The target is a bacterial endoribonuclease L-PSP.

Target sequence: MSIIKQVEGLKPNGHYALAVVDGGRIYVSGQFSVSLENGEKVFGTVEDEAKRVLSNIDKILKAAGSSAAKILKSTVYVDDLKNWDKINDIYSSFFKDHIHARTIICVKELHYGFKLEMDVIAGF

Starting minibinder sequence: SKYEIDWRDRDLRTIGRIFVAEAVRDGETPEQLLAEVRSRFAPHPDALKRLLPHVRIHIAEAEAAAQ

Here is the predicted structure of the unmutated complex.
């Protein structure tokens, strides 16, 4: 199992990896809307946070020789299901022709008061 | 840019097999595949150096199977 410990300002703040590689798959830990440069929290609309999270996930995948076009499964954690249509629109714009397995689930709250968190599994 | 990735050789070997299998399916030439692998792993020259031999071996295996 290969360990992705850091990609630019993105790194774990606990006892876990940023991502792991095993069996030809990349497993990316839950990502929030943080700055790629320095890891500082960047709050905004659910659209702003989703775009930043997806961009950061793509950077993590590209650092490992993959990309967002290779995502097989994503899980989106939201603090309000009223945001479902907005997230679906962001997905259509970001992924275009790339269709993958997706779960969107509402949780009671997210760390730091973010509106959204995502994790993914990707291939190569 | 700062990248910190602890690559295991077993994972690089598996990745190399996947790249070749997909290139064969998609009709890519060995030259197209090698250029893509170099581009994808440019941030990790040590990993690329370890990955390329696996890719070349799998290319040769795929060419032999097509005979």
């Amino acid at each position: 199992m290969s360990i992705i410990k850091q990609v630019e300002g993105l790194k774990p703040n606990g006892h876990y990896a940023l991502a792991v590689v095993d069996g030809g798959r990349i497993y990316v830990s839950g990502q929030f809307s943080v700055s790629l440069e320095n890891g500082e929290k960047v709050f905004g609309t659910v659209e702003d946070e989703a775009k930043r999270v997806l961009s950061n996930i793509d950077k993590i995948l590209k650092a490992a020789g993959s990309s967002a076009a290779k995502i097989l499964k994503s899980t989106v954690y939201v603090d309000d299901l009223k945001n479902w249509d907005k997230i679906n629109d962001i997905y259509s714009s970001f992924f275009k022709d790339h269709i993958h397995a997706r779960t969107i689930i509402c949780v009671k709250e997210l760390h730091y008061g973010f509106k959204l968190e995502m994790d993914v599994i990707a291939g190569f | 840019s700062k990248y910190e990735i602890d690559w295991r050789d077993r994972d690089l070997r598996t990745i190399g097999r996947i790249f070749v299998a997909e290139a064969v399916r998609d009709g890519e030439t060995p030259e197209q595949l090698l250029a893509e692998v170099r581009s994808r792993f440019a941030p990790h020259p040590d990993a690329l150096k370890r990955l390329l031999p696996h890719v070349r071996i799998h290319i040769a295996e795929a060419e032999a199977a097509a005979q």

All structures and binding outcomes described here come from computer prediction, and none has been measured.

## Variant 1: F19S + E22I

In the starting design, our first reference, binder F19 rests against target F124, while binder E22 forms a salt bridge with target K70. Both sit in the binder's first helix.

The pair is predicted to destabilize the complex severely. No reliable binding arrangement emerges. Serine gives up a hydrophobic surface and isoleucine gives up a charge, and either loss could be responsible.

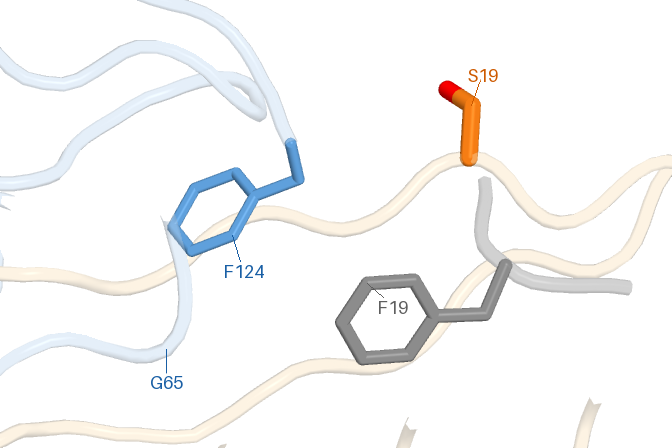
F19S overlaid on the reference pose near target G65 and F124, with the old side chain gray, the new one orange and target residues blue. Dashes in these pictures mark polar contacts in a single prediction; some don't hold up in repeat predictions, and the text doesn't count them.

## Variant 2: E4D + D11L

Binder E4, in the strand, makes backbone hydrogen bonds with target K5 and Q6. D11, in the first helix, touches target M1, S2 and V21 and hydrogen-bonds to S2.

Predicted binding is far weaker, with no dependable placement on the target. Leucine cannot reproduce D11's side-chain hydrogen bonds, and aspartate at position 4 is poorly suited to strands, so both may contribute.

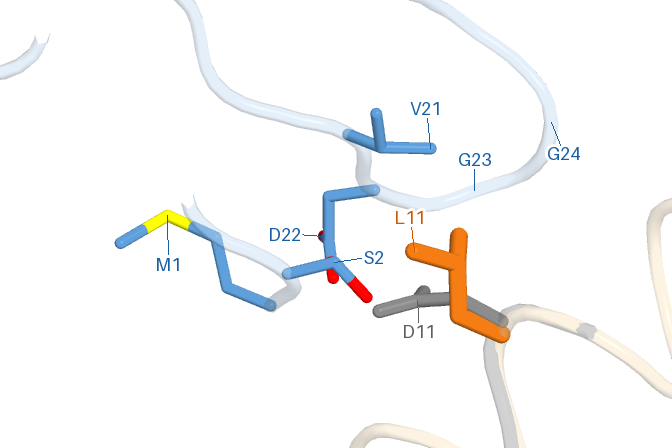
D11L overlaid on the reference pose, with target M1, S2 and V21 to G24.

## Variant 3: R8V + E22K

Binder R8, in the loop after the strand, touches target M1 and bonds to target S2 through its backbone. The E22K substitution reverses the charge facing target K70.

The modelled interaction is about as strong as before, and the reference stays. V8 preserves R8's contacts. K22 now lies near a like charge and binder F19 leaves target F124, yet neither carries an evident cost. The salt bridge appears dispensable.

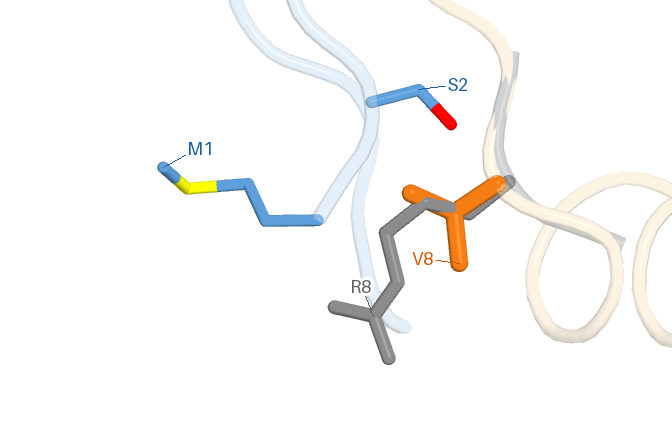
R8V beside target M1 and S2.

## Variant 4: D11S + E22Y

These substitutions shorten binder D11, the hydrogen-bond partner of target S2, and put an aromatic ring in place of E22, next to target K70.

Predicted affinity falls sharply, and the binder's position becomes uncertain. Since position 22 has already tolerated losing its salt bridge, serine's shorter reach is a plausible cause, though tyrosine's bulk could also interfere.

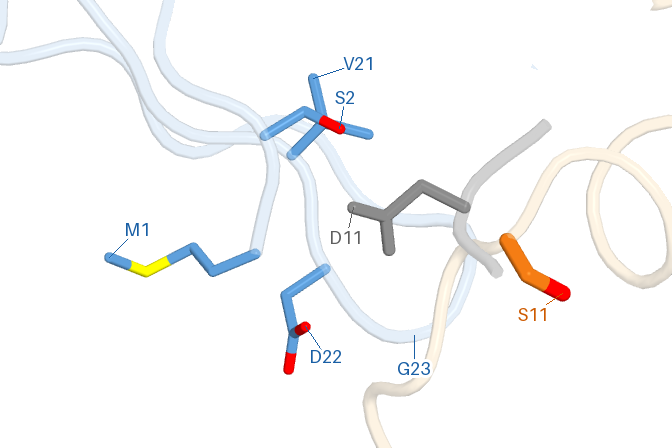
D11S overlaid on the reference pose, with target M1, S2 and V21 to G23.

## Variant 5: Y3M + D11K

Binder Y3 lies in the strand, against target V7 and A63. Binder D11, besides bonding to target S2, sits near the negatively charged target D22.

The modelled interaction gets much weaker, leaving no trustworthy complex to inspect. Lysine might complement target D22, but it cannot accept hydrogen bonds as aspartate does. Losing the Y3 ring may add to the damage.

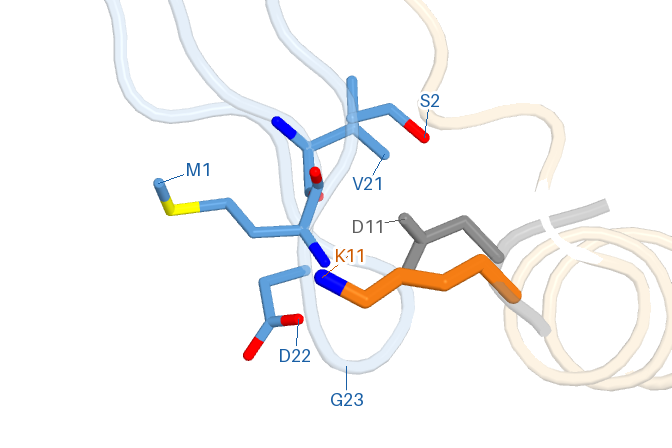
D11K overlaid on the reference pose, with target M1, S2 and V21 to G23.

## Variant 6: E4K + D11A

Binder E4 leans on target K5 and here takes on the same positive charge. D11, beside target M1, S2 and V21, is trimmed to alanine.

This combination is predicted to destabilize the complex greatly, and no convincing fit is found. Repulsion from target K5 is possible, but the loss of D11 is becoming a common thread.

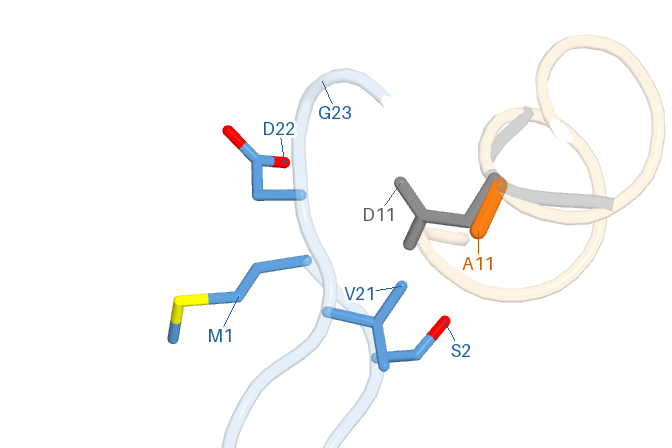
D11A overlaid on the reference pose, with target M1, S2 and V21 to G23.

## Variant 7: R8G + R40K

Binder R8, which touches target M1, loses its side chain. R40, in the second helix, lies against target G65 and hydrogen-bonds to its backbone, close to target K70.

Predicted binding is essentially unchanged, so the reference stands. G8 keeps the backbone bond to target S2, suggesting that this side chain matters little. K40 loses the hydrogen bond but still covers target G65, and binder D11 gains a bond to target M1.

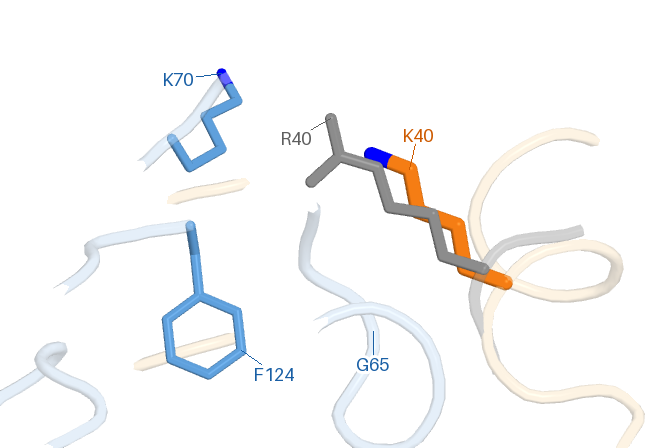
R40K with target G65, K70 and F124.

## Variant 8: D11Q + F41L

Binder D11, bonded to target S2, becomes longer and neutral. F41, in the second helix, covers target A64 and G65.

Predicted affinity drops steeply, and the model cannot settle on a binding position. Glutamine can hydrogen-bond, so D11's exact length or charge may matter. The smaller side chain at position 41 is another possible cause.

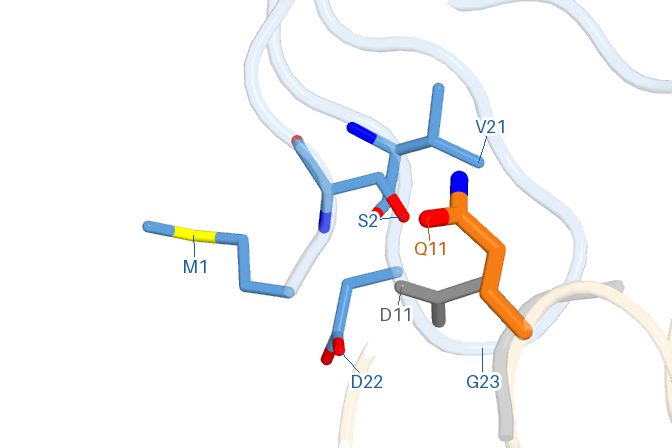
D11Q overlaid on the reference pose, with target M1, S2 and V21 to G23.

## Variant 9: W7Q + R40N

Binder W7, just past the strand, nestles against target S2, V21 and A64. R40 reaches target G65. Both become polar amides.

Predicted binding is much weaker, with no reliable arrangement of the chains. Glutamine probably covers the largely nonpolar patch poorly, and asparagine may be too short to do what arginine and lysine do.

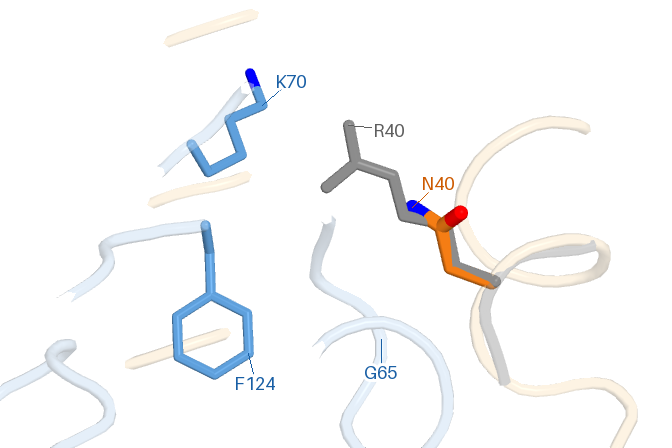
R40N overlaid on the reference pose, with target G65, K70 and F124.

## Variant 10: F19L + E22Q

Binder F19, against target F124, becomes a smaller hydrophobic residue. E22, paired with target K70, loses its charge but keeps its shape.

The pair is predicted to stabilize the complex, and this variant becomes the reference. L19 still touches target F124, and Q22 trades the salt bridge for a hydrogen bond to that residue's backbone. Binder F41 shifts from target A64 to F124, while binder I5 gains target A64. A closer fit around the target's last residue may explain the gain, though neither substitution can be credited alone.

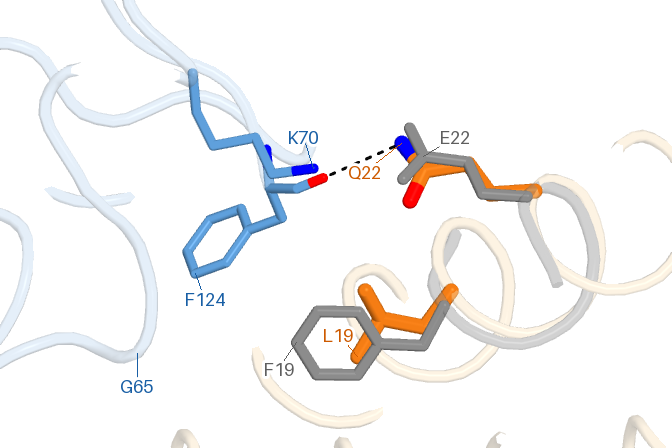
F19L + E22Q with target G65, K70 and F124.

## Variant 11: E4D + R40W

Binder E4, alongside target K5 and Q6, is shortened, and R40, bonded to target G65, becomes a bulky aromatic.

The modelled interaction weakens greatly. D4 keeps the backbone bonds, and W40 touches target G65 and S66 without arginine's hydrogen bond. Elsewhere, binder I5 loses target A64 and binder L19 loses target F124. Lysine managed without that bond, so tryptophan's bulk or aspartate's poor fit to a strand seems a likelier explanation.

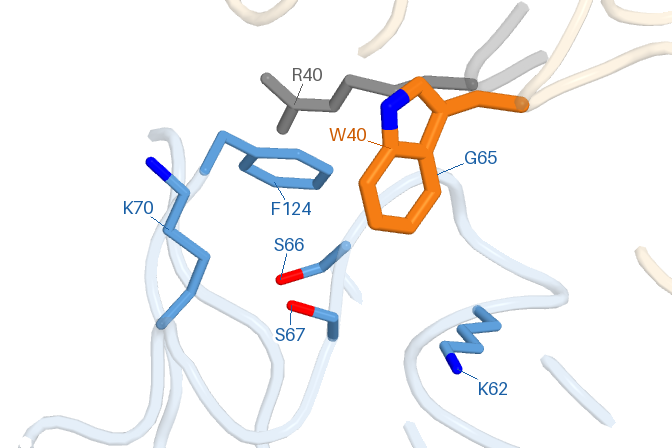
R40W with target K62, G65, S66, S67, K70 and F124.

## Variant 12: Y3M + R40E

Binder Y3, now resting on target A63, loses its ring. R40 reverses its charge beside target G65 and K70.

Predicted affinity falls a long way, and no credible bound arrangement remains. Any attraction to target K70 does not rescue the pair. Glutamate may suit the backbone oxygen of target G65 poorly, but Y3M is suspect too, as in variant 5.

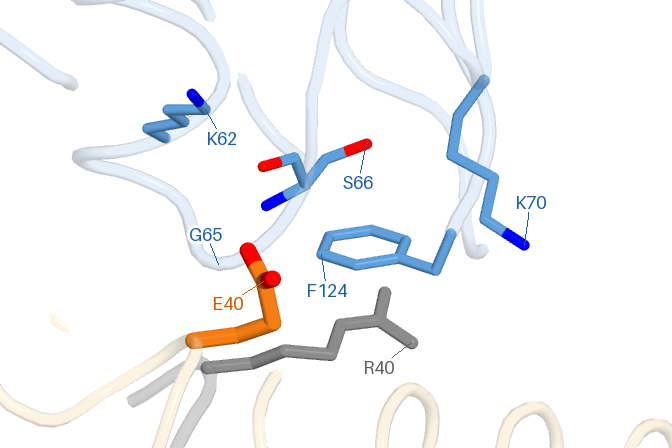
R40E with target K62, G65, S66, K70 and F124.

## Variant 13: K2R + D6L

Binder K2, just before the strand, touches target Q6 and shares backbone bonding with target E8. D6, within the strand, pairs with the backbone of target I3.

Predicted binding holds roughly level, and the reference is kept. R2 leans on target E8, L6 touches target K5, and binder E4 gains a salt bridge to target K5. The backbone bonds survive, and probably matter more than these side chains.

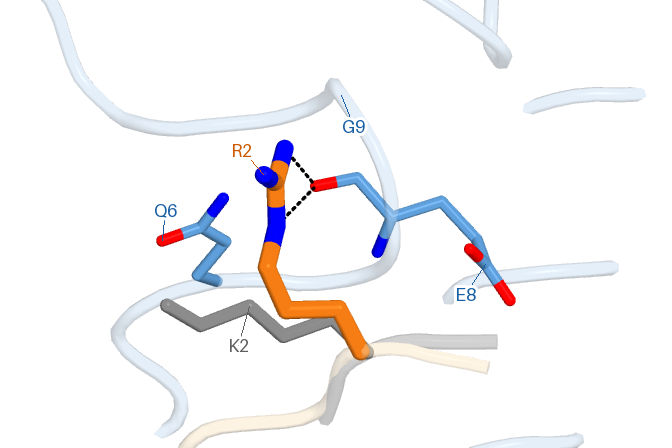
K2R with target Q6, E8 and G9.

## Variant 14: W7N + I15L

Binder W7 covers target S2, V21 and A64, while I15, in the first helix, touches target F124.

Together these substitutions are predicted to destabilize the complex heavily, leaving its geometry uncertain. I15L is chemically mild, so the small polar residue at position 7 is the likelier cause, echoing variant 9.

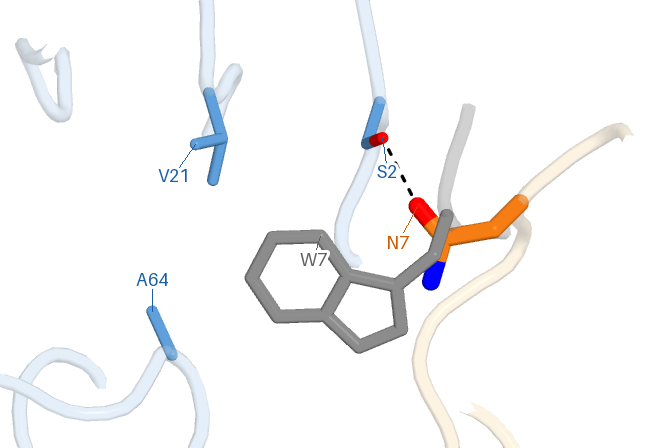
W7N with target S2, V21 and A64.

## Variant 15: W7F + A60P

Binder W7 takes a smaller aromatic ring over target S2, V21 and A64. A60, in the third helix, has no lasting contact with the target.

The modelled interaction barely changes, and neither substitution is adopted. F7 retains only target A64, while P60 stays off the interface. Binder Y3 and E4 pick up target V7 and Q6, respectively. An aromatic ring may be enough at position 7.

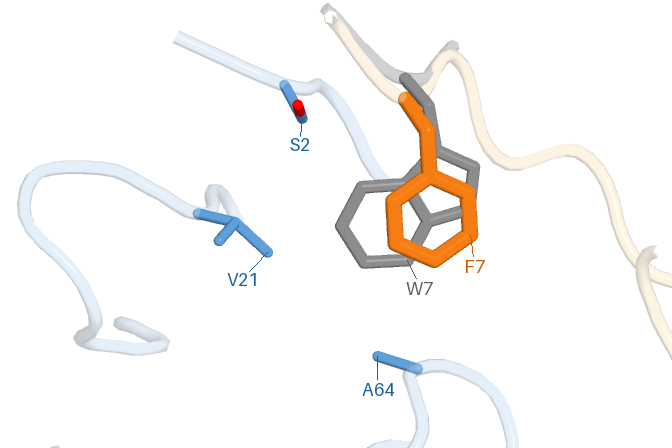
W7F with target S2, V21 and A64.

## Variant 16: W7K + F41Y

Binder W7, against target S2, V21 and A64, becomes charged. F41, now on target G65 and F124, gains a hydroxyl.

Predicted binding is far weaker, and the binder has no dependable position. The result fits a preference for a nonpolar ring at position 7, although the added hydroxyl could also crowd the interface.

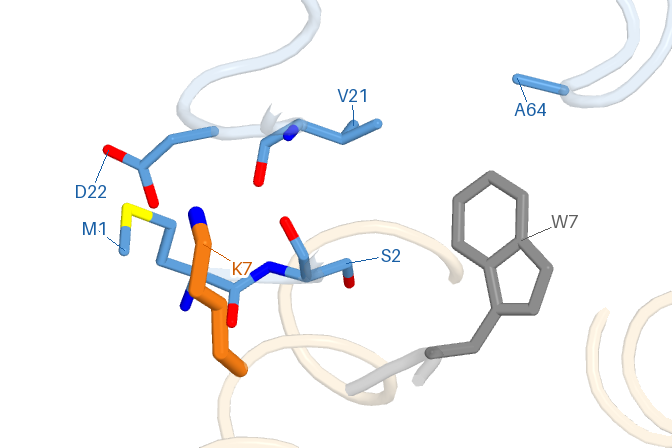
W7K overlaid on the reference pose, with target M1, S2, V21, D22 and A64.

## Variant 17: P53G + H58F

Binder P53 and H58 both belong to the third helix, and neither touches the target consistently.

Predicted affinity rises, making this variant the new reference. G53 and F58 also stay clear of the target. Elsewhere, binder Y3 gains target V7, D11 bonds to the backbone of target M1, and W7 loses target S2. These shifts do not clearly explain the gain, which may come indirectly from the binder's own packing.

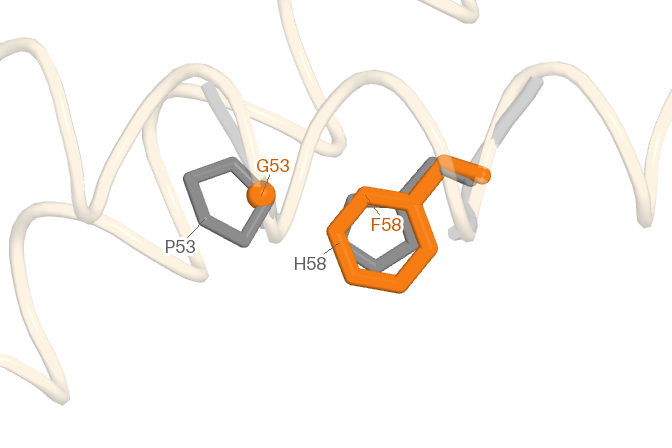
P53G + H58F, with no target residue close enough to be drawn.

## Variant 18: E4Q + D6S

Binder E4 pairs through its backbone with target K5 and Q6, and D6 does so with target I3. Both lose their negative charge.

Predicted binding stays about the same, as does the reference. The backbone bonds persist and Q4 adds a hydrogen bond to target Q6, though some nearby contacts fade, including binder W7 with target V21. Neither charge seems necessary.

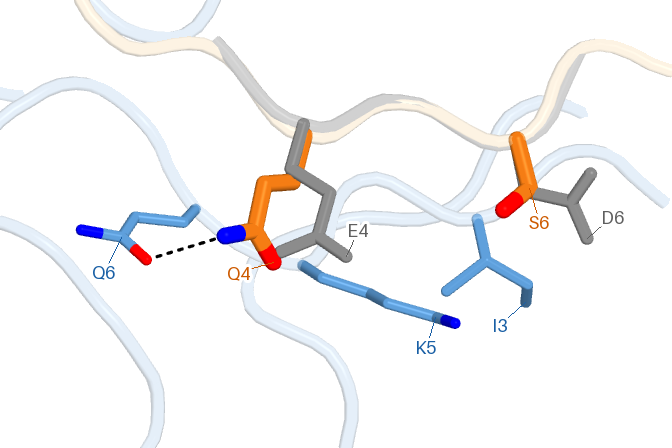
E4Q + D6S with target I3, K5 and Q6.

## Variant 19: D6E + R8P

Binder D6, paired with target I3, is lengthened. R8, whose backbone bonds to target S2, becomes proline.

The modelled interaction gets much weaker. E6 gains a salt bridge to target K5 and a backbone bond to target S2, but P8 only leans on target M1 and S2. Binder W7 loses target V21, and D11 no longer packs against target S2. Valine and glycine were tolerated at position 8, so proline's rigidity and missing backbone NH are the likely trouble.

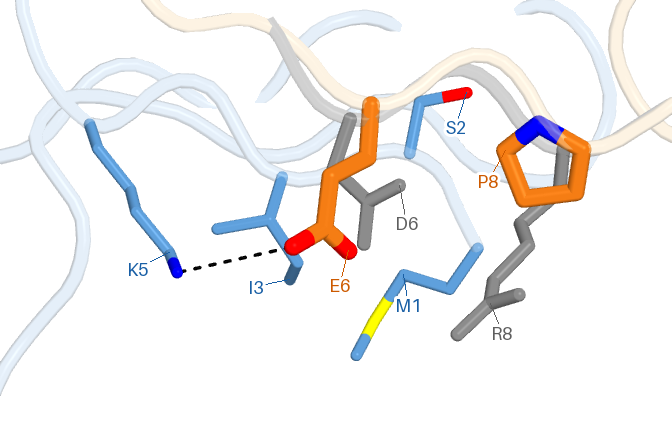
D6E + R8P with target M1, S2, I3 and K5.

## What this target wants

The best design is variant 17, carrying F19L + E22Q + P53G + H58F. Its predicted binding is far stronger than that of the starting design, and its interface is modelled with confidence.

Final sequence: SKYEIDWRDRDLRTIGRILVAQAVRDGETPEQLLAEVRSRFAPHPDALKRLLGHVRIFIAEAEAAAQ

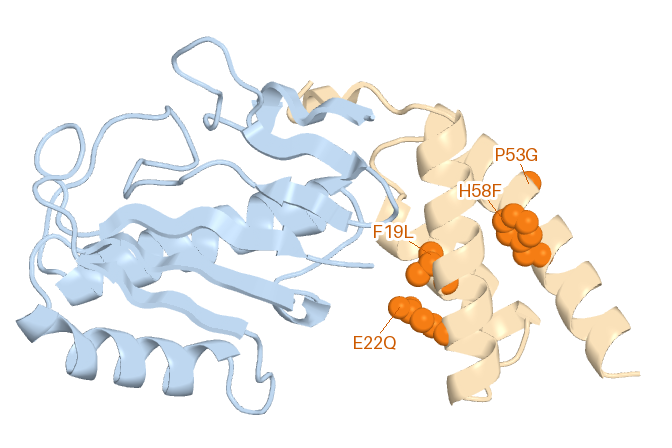
The final complex, with the target pale blue, the binder pale orange and side chains that differ from the start as orange spheres.

The predictions favor a binder strand that pairs with the target's backbone between I3 and E8. Binder positions 2, 6 and 8 tolerate other side chains, while position 4 does best with glutamate or glutamine. They also favor keeping Y3, an aromatic ring at position 7 against target A64, and D11 bonded to target M1 and S2, despite the like charge of target D22 nearby.

Around target F124, the favored arrangement is hydrophobic packing from binder I15, L19 and F41, with Q22 bonding to the target's backbone. Position 40 suits arginine or lysine over target G65. Away from the interface, G53 and F58 are favored as a pair.

The predictions argue against replacing binder D11, putting polar or charged residues at position 7, or placing proline at position 8. Added salt bridges bring no evident predicted benefit. Because every variant changes a pair of residues, these preferences for single positions remain inferences.